# Nanobody design against a DUF2384 domain-containing protein

The starting design was a 125-residue nanobody, modelled against a DUF2384 domain-containing protein from Pseudomonadota. All structures and binding outcomes here were computed, and none was measured. Numbering is sequential along each chain and follows no antibody scheme.

Target: MAGQLQDVSIPHDVQERTALVTFIKIAEAWGLTTDQQIVLLGAPARSTFFKWKKEGGAIPSDTLERISHVFSIYKCLNILFPDPQRADQWIKRENKYWHGRSALDHMMKGRMADLIDVRRYLDAQRGG

Starting design: QVQLVESGGGSVQAGGSLRLSCAASGRSIFAYNMAWFRQAPGKERENVAVIAWDGTSTYYAESVKGRFTISRDNAKNTVYLQMNSLKPEDTAVYYCAATLGDGSDLTSPSKYNYWGQGTQVTVSS

The nanobody covered two regions. On the target's helices, binder F30, A31 and W53 shared a patch formed by T22, K25, I26, F71 and Y74, while binder L100 lay against target K75, N78 and I79. Binder R27 hydrogen-bonded to target Y74 and N78 and made a salt bridge with D88, and binder D102 made another with target K75. On the target's N-terminal loop, binder V50, Y59, L106 and T107 gathered around G3 and L5.

Each design was made from, and compared with, the best one so far, called the template. All substitutions are in the binder.

## 1. A31P

A31P appeared to impair predicted binding severely and was dropped. The CDR1 alanine had rested against target F71 and Y74, but the variant could not be placed reliably. Proline restricts the backbone, which this version of the loop may not have tolerated.

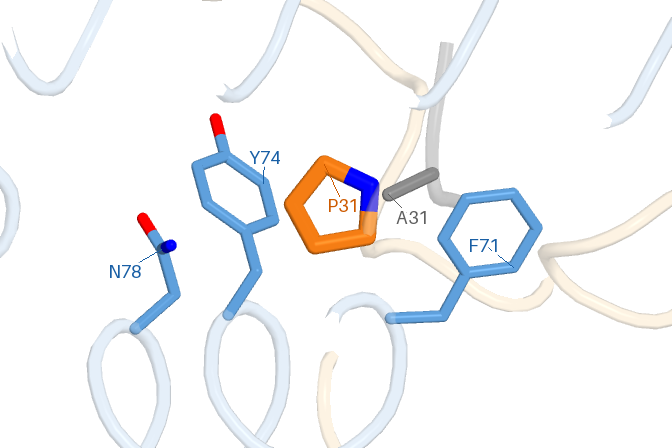
A31P beside target F71, Y74 and N78, with the old side chain gray, the new one orange and target residues blue. Only one of the repeated predictions is pictured each time, with dashes for its possible hydrogen bonds; some don't hold up in repeat predictions, and the text doesn't count them.

## 2. S57R, Y59N, S104Y

The predicted outcome of S57R, Y59N and S104Y was improved engagement of the target, and this design became the template. In CDR2, S57 had only grazed the target's N-terminal loop, whereas arginine lay along L5 and Q6. Position 59 exchanged target G3 for Q4 and kept L5. In CDR3, tyrosine made a firmer contact with target Q4 than serine had. Longer side chains at 57 and 104 plausibly held the loop better, although no single substitution can take the credit.

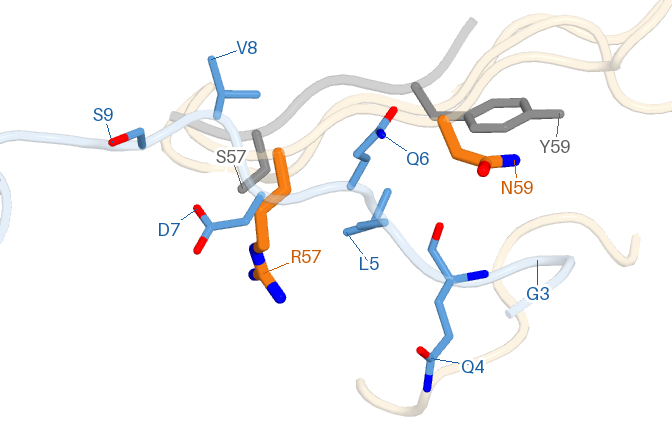
S57R and Y59N along target G3 to S9.

## 3. T56V

The T56V variant was predicted to bind more avidly than the template and replaced it. Both residues touched target I10, but valine has a methyl in place of threonine's hydroxyl, probably a better match for isoleucine. Binder R57 moved from target Q6 to I10, and binder R27 lost its contacts with target Y74.

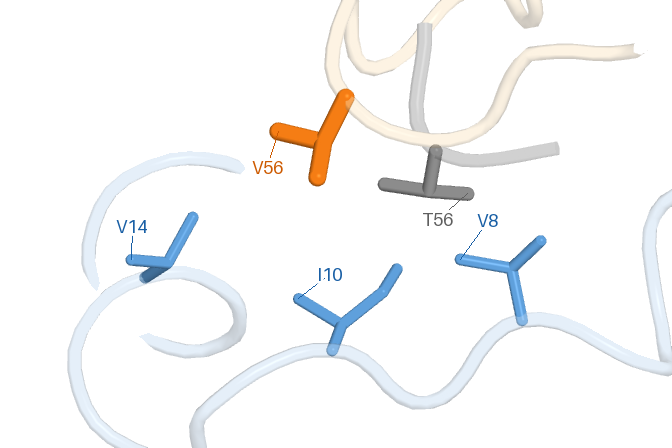
T56V near target V8, I10 and V14.

## 4. F30D, A31P, Y32W

Our model suggested that F30D, A31P and Y32W enhanced recognition of the target, and all three were carried forward. The pose shifted. D30 kept target T22 and K25 but gave up I26 and Y74, while P31 now reached T22 and I26 as well as F71 and Y74. W32 hydrogen-bonded to target Y74, where the tyrosine had made no consistent contact.

Binder V2, S28 and W53 gained contacts with target P84, K25 and A19, respectively, while binder R57 lost target I10 and binder L100 lost target I79. Since proline alone had fared badly in design 1, its value evidently depended on context. A smaller residue at 30 may have let it settle into the hydrophobic patch.

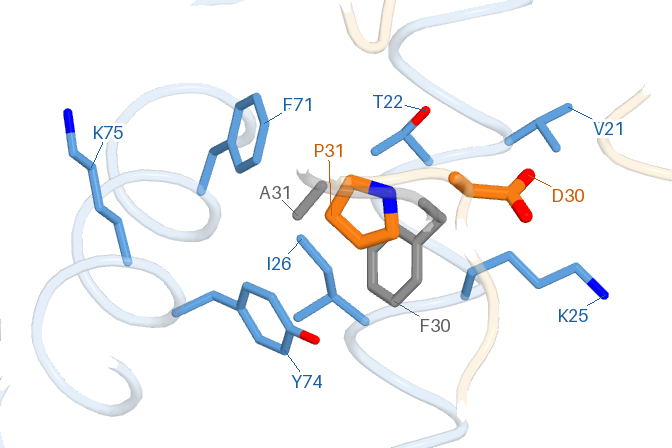
F30D and A31P among target T22, K25, I26, F71 and Y74.

## 5. R57S

Next to the template, the R57S variant was predicted to bind far worse, and it was set aside. Arginine had lain against target L5, and with serine there was no dependable pose. The long side chain probably helped secure the target's loop. The starting design had managed with serine, so this need seemed to have arisen with the other changes.

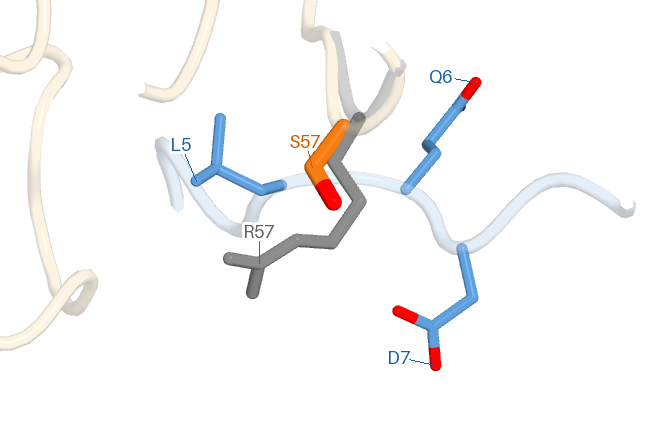
R57S laid onto the template's pose, beside target L5, Q6 and D7.

## 6. T58F

T58F appeared to have essentially no effect on predicted binding, so the template was retained. Threonine had only brushed target L5 and Q6. Phenylalanine lay against target Q6 and V8, and backbone hydrogen bonds formed from binder 58 to target Q6 and from binder V56 to target V8. Why these additions brought no gain was unclear.

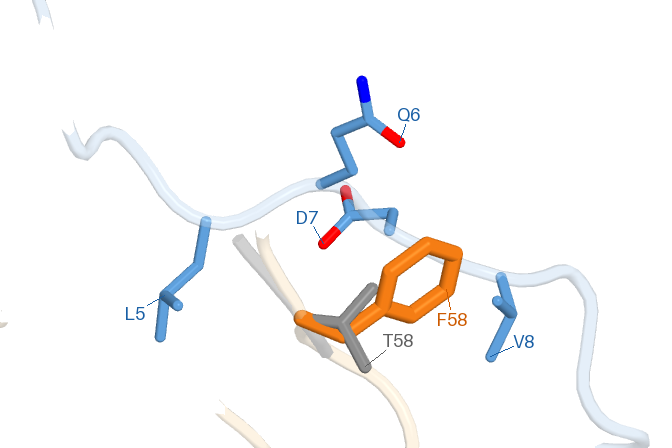
T58F beside target L5, Q6, D7 and V8.

## 7. D30F, R57S, G103P

The computed outcome of D30F, R57S and G103P was a large loss of engagement, and they were discarded. D30 had touched target T22 and K25, R57 had met L5, and G103 had skimmed Q4 and L5. The variant's placement was uncertain. R57S alone had done similar damage, so little could be learned about the other two.

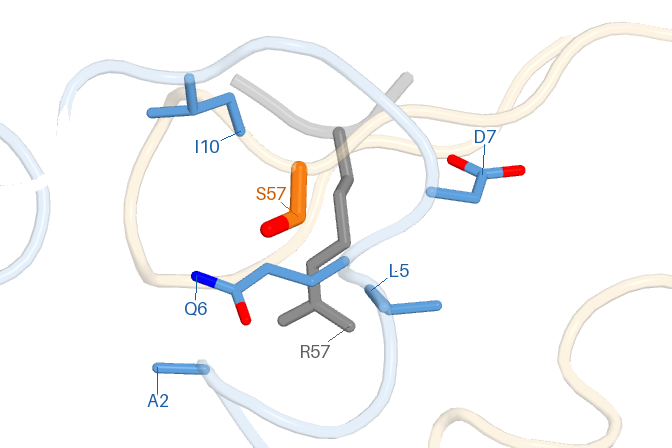
R57S near target L5, Q6, D7 and I10.

## 8. A52S, Y104F, T107S

The A52S, Y104F and T107S variant was expected to bind far less avidly than the template and was not kept. The pose shifted, and position 52 lost its faint contact with target L5. F104 left target Q4 and only grazed Q6, while S107 lost target G3. Binder R27 regained target Y74, but binder S28 and D30 left target K25. Each substitution was chemically small, yet together they seemed to loosen the hold on the N-terminal loop.

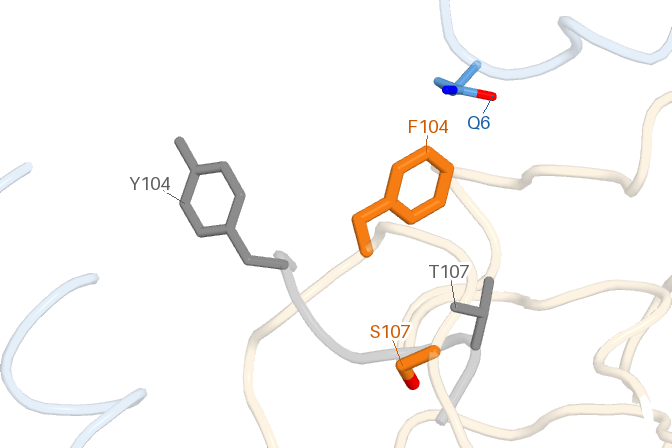
Y104F and T107S near target Q6, with the old binder laid onto the new pose.

## 9. P31Y

Our model suggested that P31Y greatly hindered recognition of the target, so proline stayed. It had fitted among target T22, I26, F71 and Y74, and the tyrosine variant found no reliable pose. A site that had accommodated alanine or proline was probably too tight for a large aromatic ring.

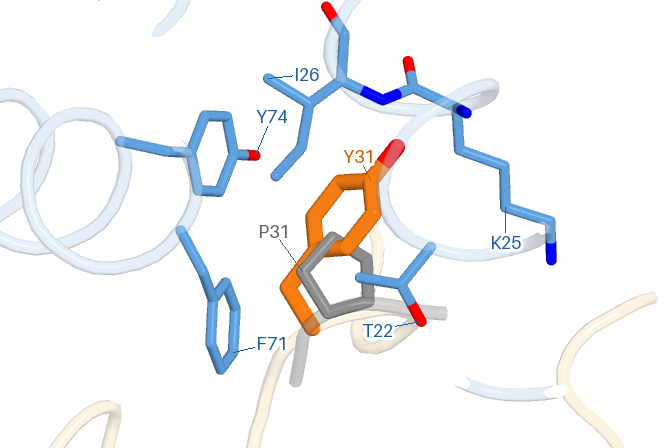
P31Y among target T22, K25, I26, F71 and Y74.

## 10. L100F, Y104T, T107D

Compared with the template, the L100F, Y104T and T107D variant was predicted to bind much worse and was dropped. These CDR3 positions had touched both regions: L100 at target Y74, K75 and N78, Y104 at Q4, and T107 at G3. Without a trustworthy pose, the effects of added bulk, a lost ring and a new charge could not be separated.

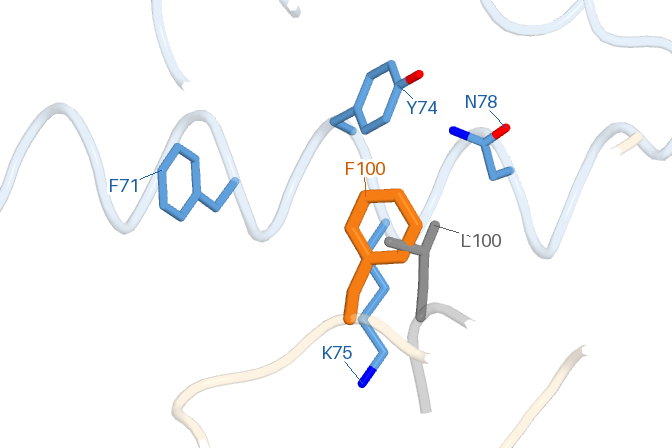
L100F beside target F71, Y74, K75 and N78.

## 11. S28T, G103D, Y104S

S28T, G103D and Y104S appeared to impair predicted binding sharply, and the template stood. T28 only grazed target K25, where serine had made firm contact. D103 stayed marginal near target L5, and S104 lost target Q4. Binder R27 gained a hydrogen bond to target Y74, but binder W32 lost its own, and binder N59 left target G3. As in design 8, replacing Y104 accompanied a weaker hold on the loop, though again not in isolation.

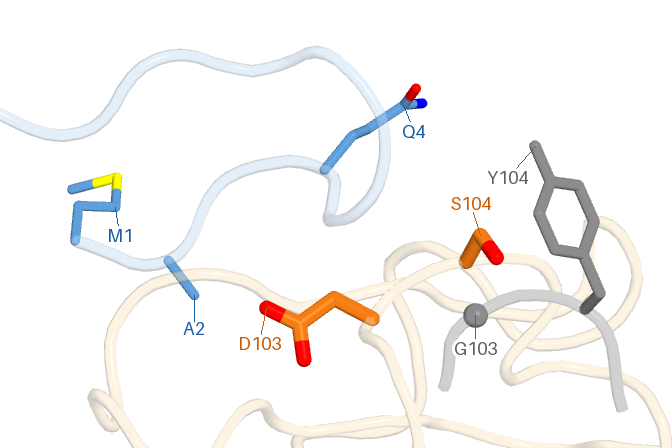
G103D and Y104S near target M1, A2 and Q4.

## 12. D102W

The modelled outcome of D102W was a large loss of engagement, so aspartate was retained. It had formed a salt bridge with target K75, and the variant had no credible pose. Tryptophan removed the complementary charge and added considerable bulk, either of which could have been responsible.

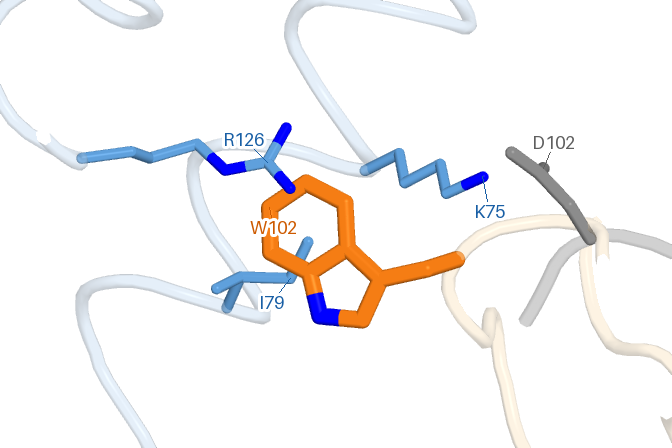
D102W laid onto the template's pose, near target K75, I79 and R126.

## 13. R27V, R57W, G103L

The R27V, R57W and G103L variant was predicted to bind much less avidly than the template and was set aside. R27 had touched target P84, hydrogen-bonded to N78 and paired with D88, and valine could supply neither polar interaction. R57 had met target L5, with G103 at the fringe of Q4 and L5. The complex was too uncertain to show which change mattered most.

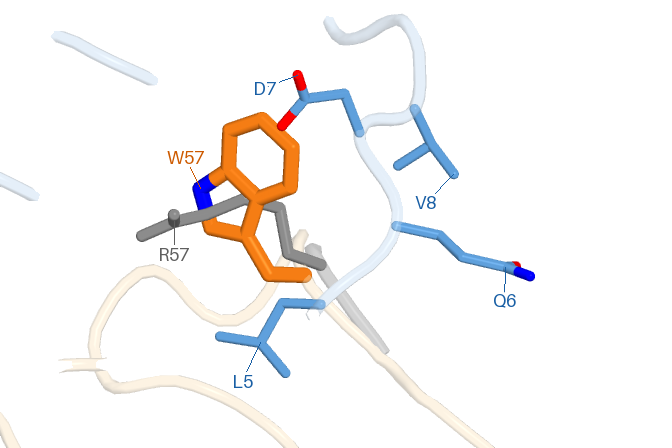
R57W laid onto the template's pose, beside target L5, Q6, D7 and V8.

## 14. N59Y, L100F, L106I

Our model suggested that N59Y, L100F and L106I strongly hindered recognition of the target, and none was kept. F100 still touched target K75 and N78, trading Y74 for I79. Y59 lost target G3 and Q4, and I106 lost target L5. Binder D30 gained a salt bridge with target K25, but the hydrogen bond from binder W32 to target Y74 disappeared. Phenylalanine could thus be accommodated at 100, and the lost loop contacts may have mattered more.

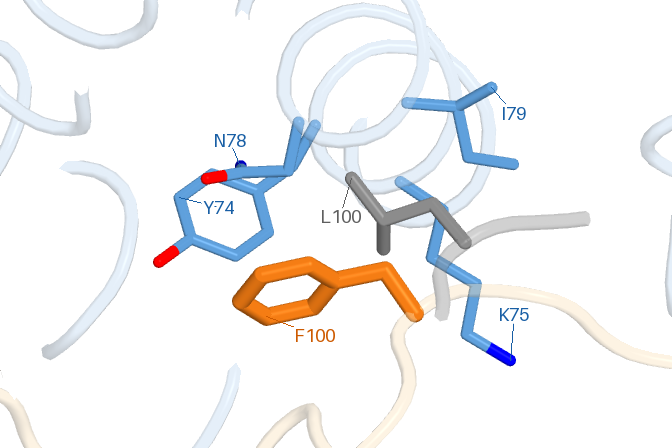
L100F beside target Y74, K75, N78 and I79.

## 15. V50W, W53Y, L100Q

Against the template, the V50W, W53Y and L100Q variant was computed to bind far worse and was discarded. V50 had touched target L5, W53 had spanned T18, A19, T22 and F71, and L100 had covered Y74, K75 and N78. No reliable pose emerged. Crowding at 50, a smaller ring at 53 and polarity at 100 were all possible causes.

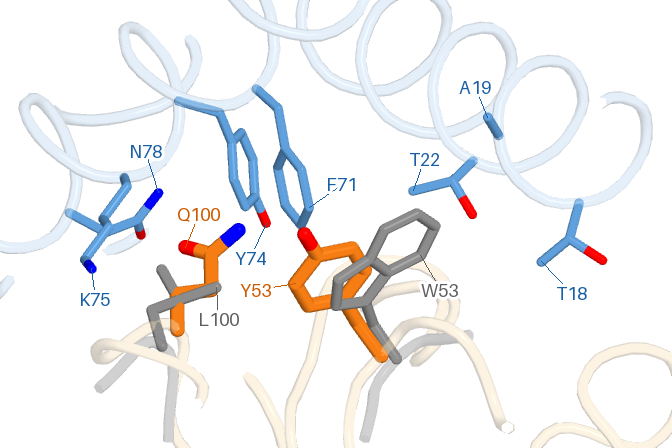
W53Y and L100Q laid onto the template's pose, near target T18, T22, F71, Y74 and K75.

## 16. D54N

D54N appeared to impair predicted binding heavily and was not adopted. The CDR2 aspartate had only skimmed target T18, yet its neutral counterpart left the pose unresolved. The contacts did not explain this, although the carboxylate may have helped shape CDR2.

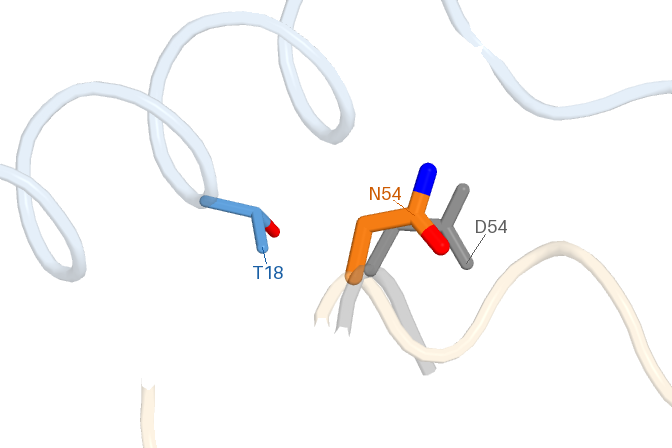
D54N laid onto the template's pose, near target T18.

## 17. D54R, L100Y, D102Q

The predicted outcome of D54R, L100Y and D102Q was a large loss of engagement, leaving the template unchanged. The variant could not be placed with confidence. It reversed a charge near target T18, enlarged the residue facing Y74, K75 and N78, and removed K75's salt-bridge partner. The result was consistent with designs 12 and 16, where each aspartate had been replaced alone.

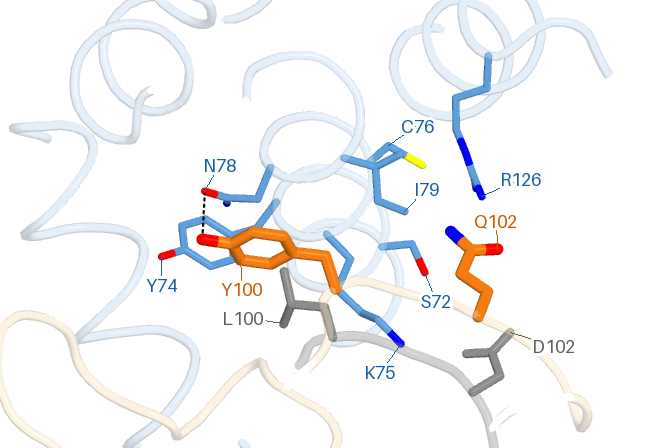
L100Y and D102Q near target Y74, K75, N78, I79 and R126.

## What the predictions favor

Design 4 was the best overall, with a confidently modelled interface and far better predicted binding than the start. It carried F30D, A31P, Y32W, T56V, S57R, Y59N and S104Y.

Final design: QVQLVESGGGSVQAGGSLRLSCAASGRSIDPWNMAWFRQAPGKERENVAVIAWDGVRTNYAESVKGRFTISRDNAKNTVYLQMNSLKPEDTAVYYCAATLGDGYDLTSPSKYNYWGQGTQVTVSS

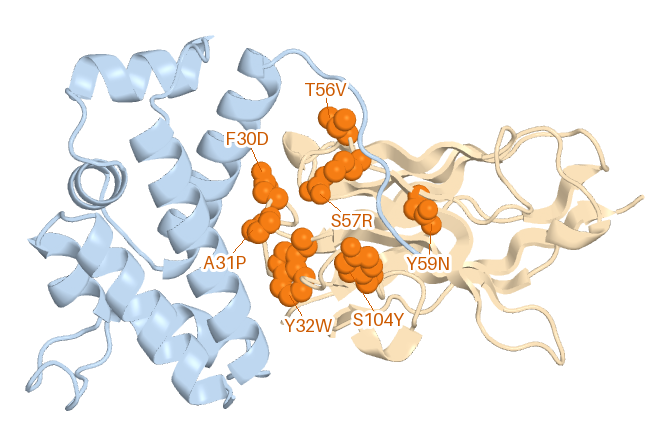
The final complex, with the target pale blue, the binder pale orange and side chains that differ from the start as orange spheres.

On the target's helices, the predictions favored a compact residue at binder 31 against T22, I26, F71 and Y74. Proline worked there alongside binder D30 and W32, the latter hydrogen-bonding to target Y74. Binder W53 and L100 supplied broad hydrophobic contacts nearby. Complementary charges completed this region, with binder R27 at target D88 and binder D102 at target K75.

Along the target's N-terminal loop, the predictions favored valine over threonine at binder 56 and the long arginine at 57. Binder V50 and L106 gave target L5 aliphatic partners, while binder N59, Y104 and T107 met target G3 and Q4. These last five positions, like 27, 53 and 100, were only changed in combinations, so their individual preferences remained less certain.

The clearest changes to avoid were tyrosine at binder 31, proline there without its accompanying CDR1 changes, a return to serine at 57, tryptophan at 102 and neutralizing D54. Extra contacts alone did not ensure a predicted gain, and the favored binder held both the helices and the N-terminal loop.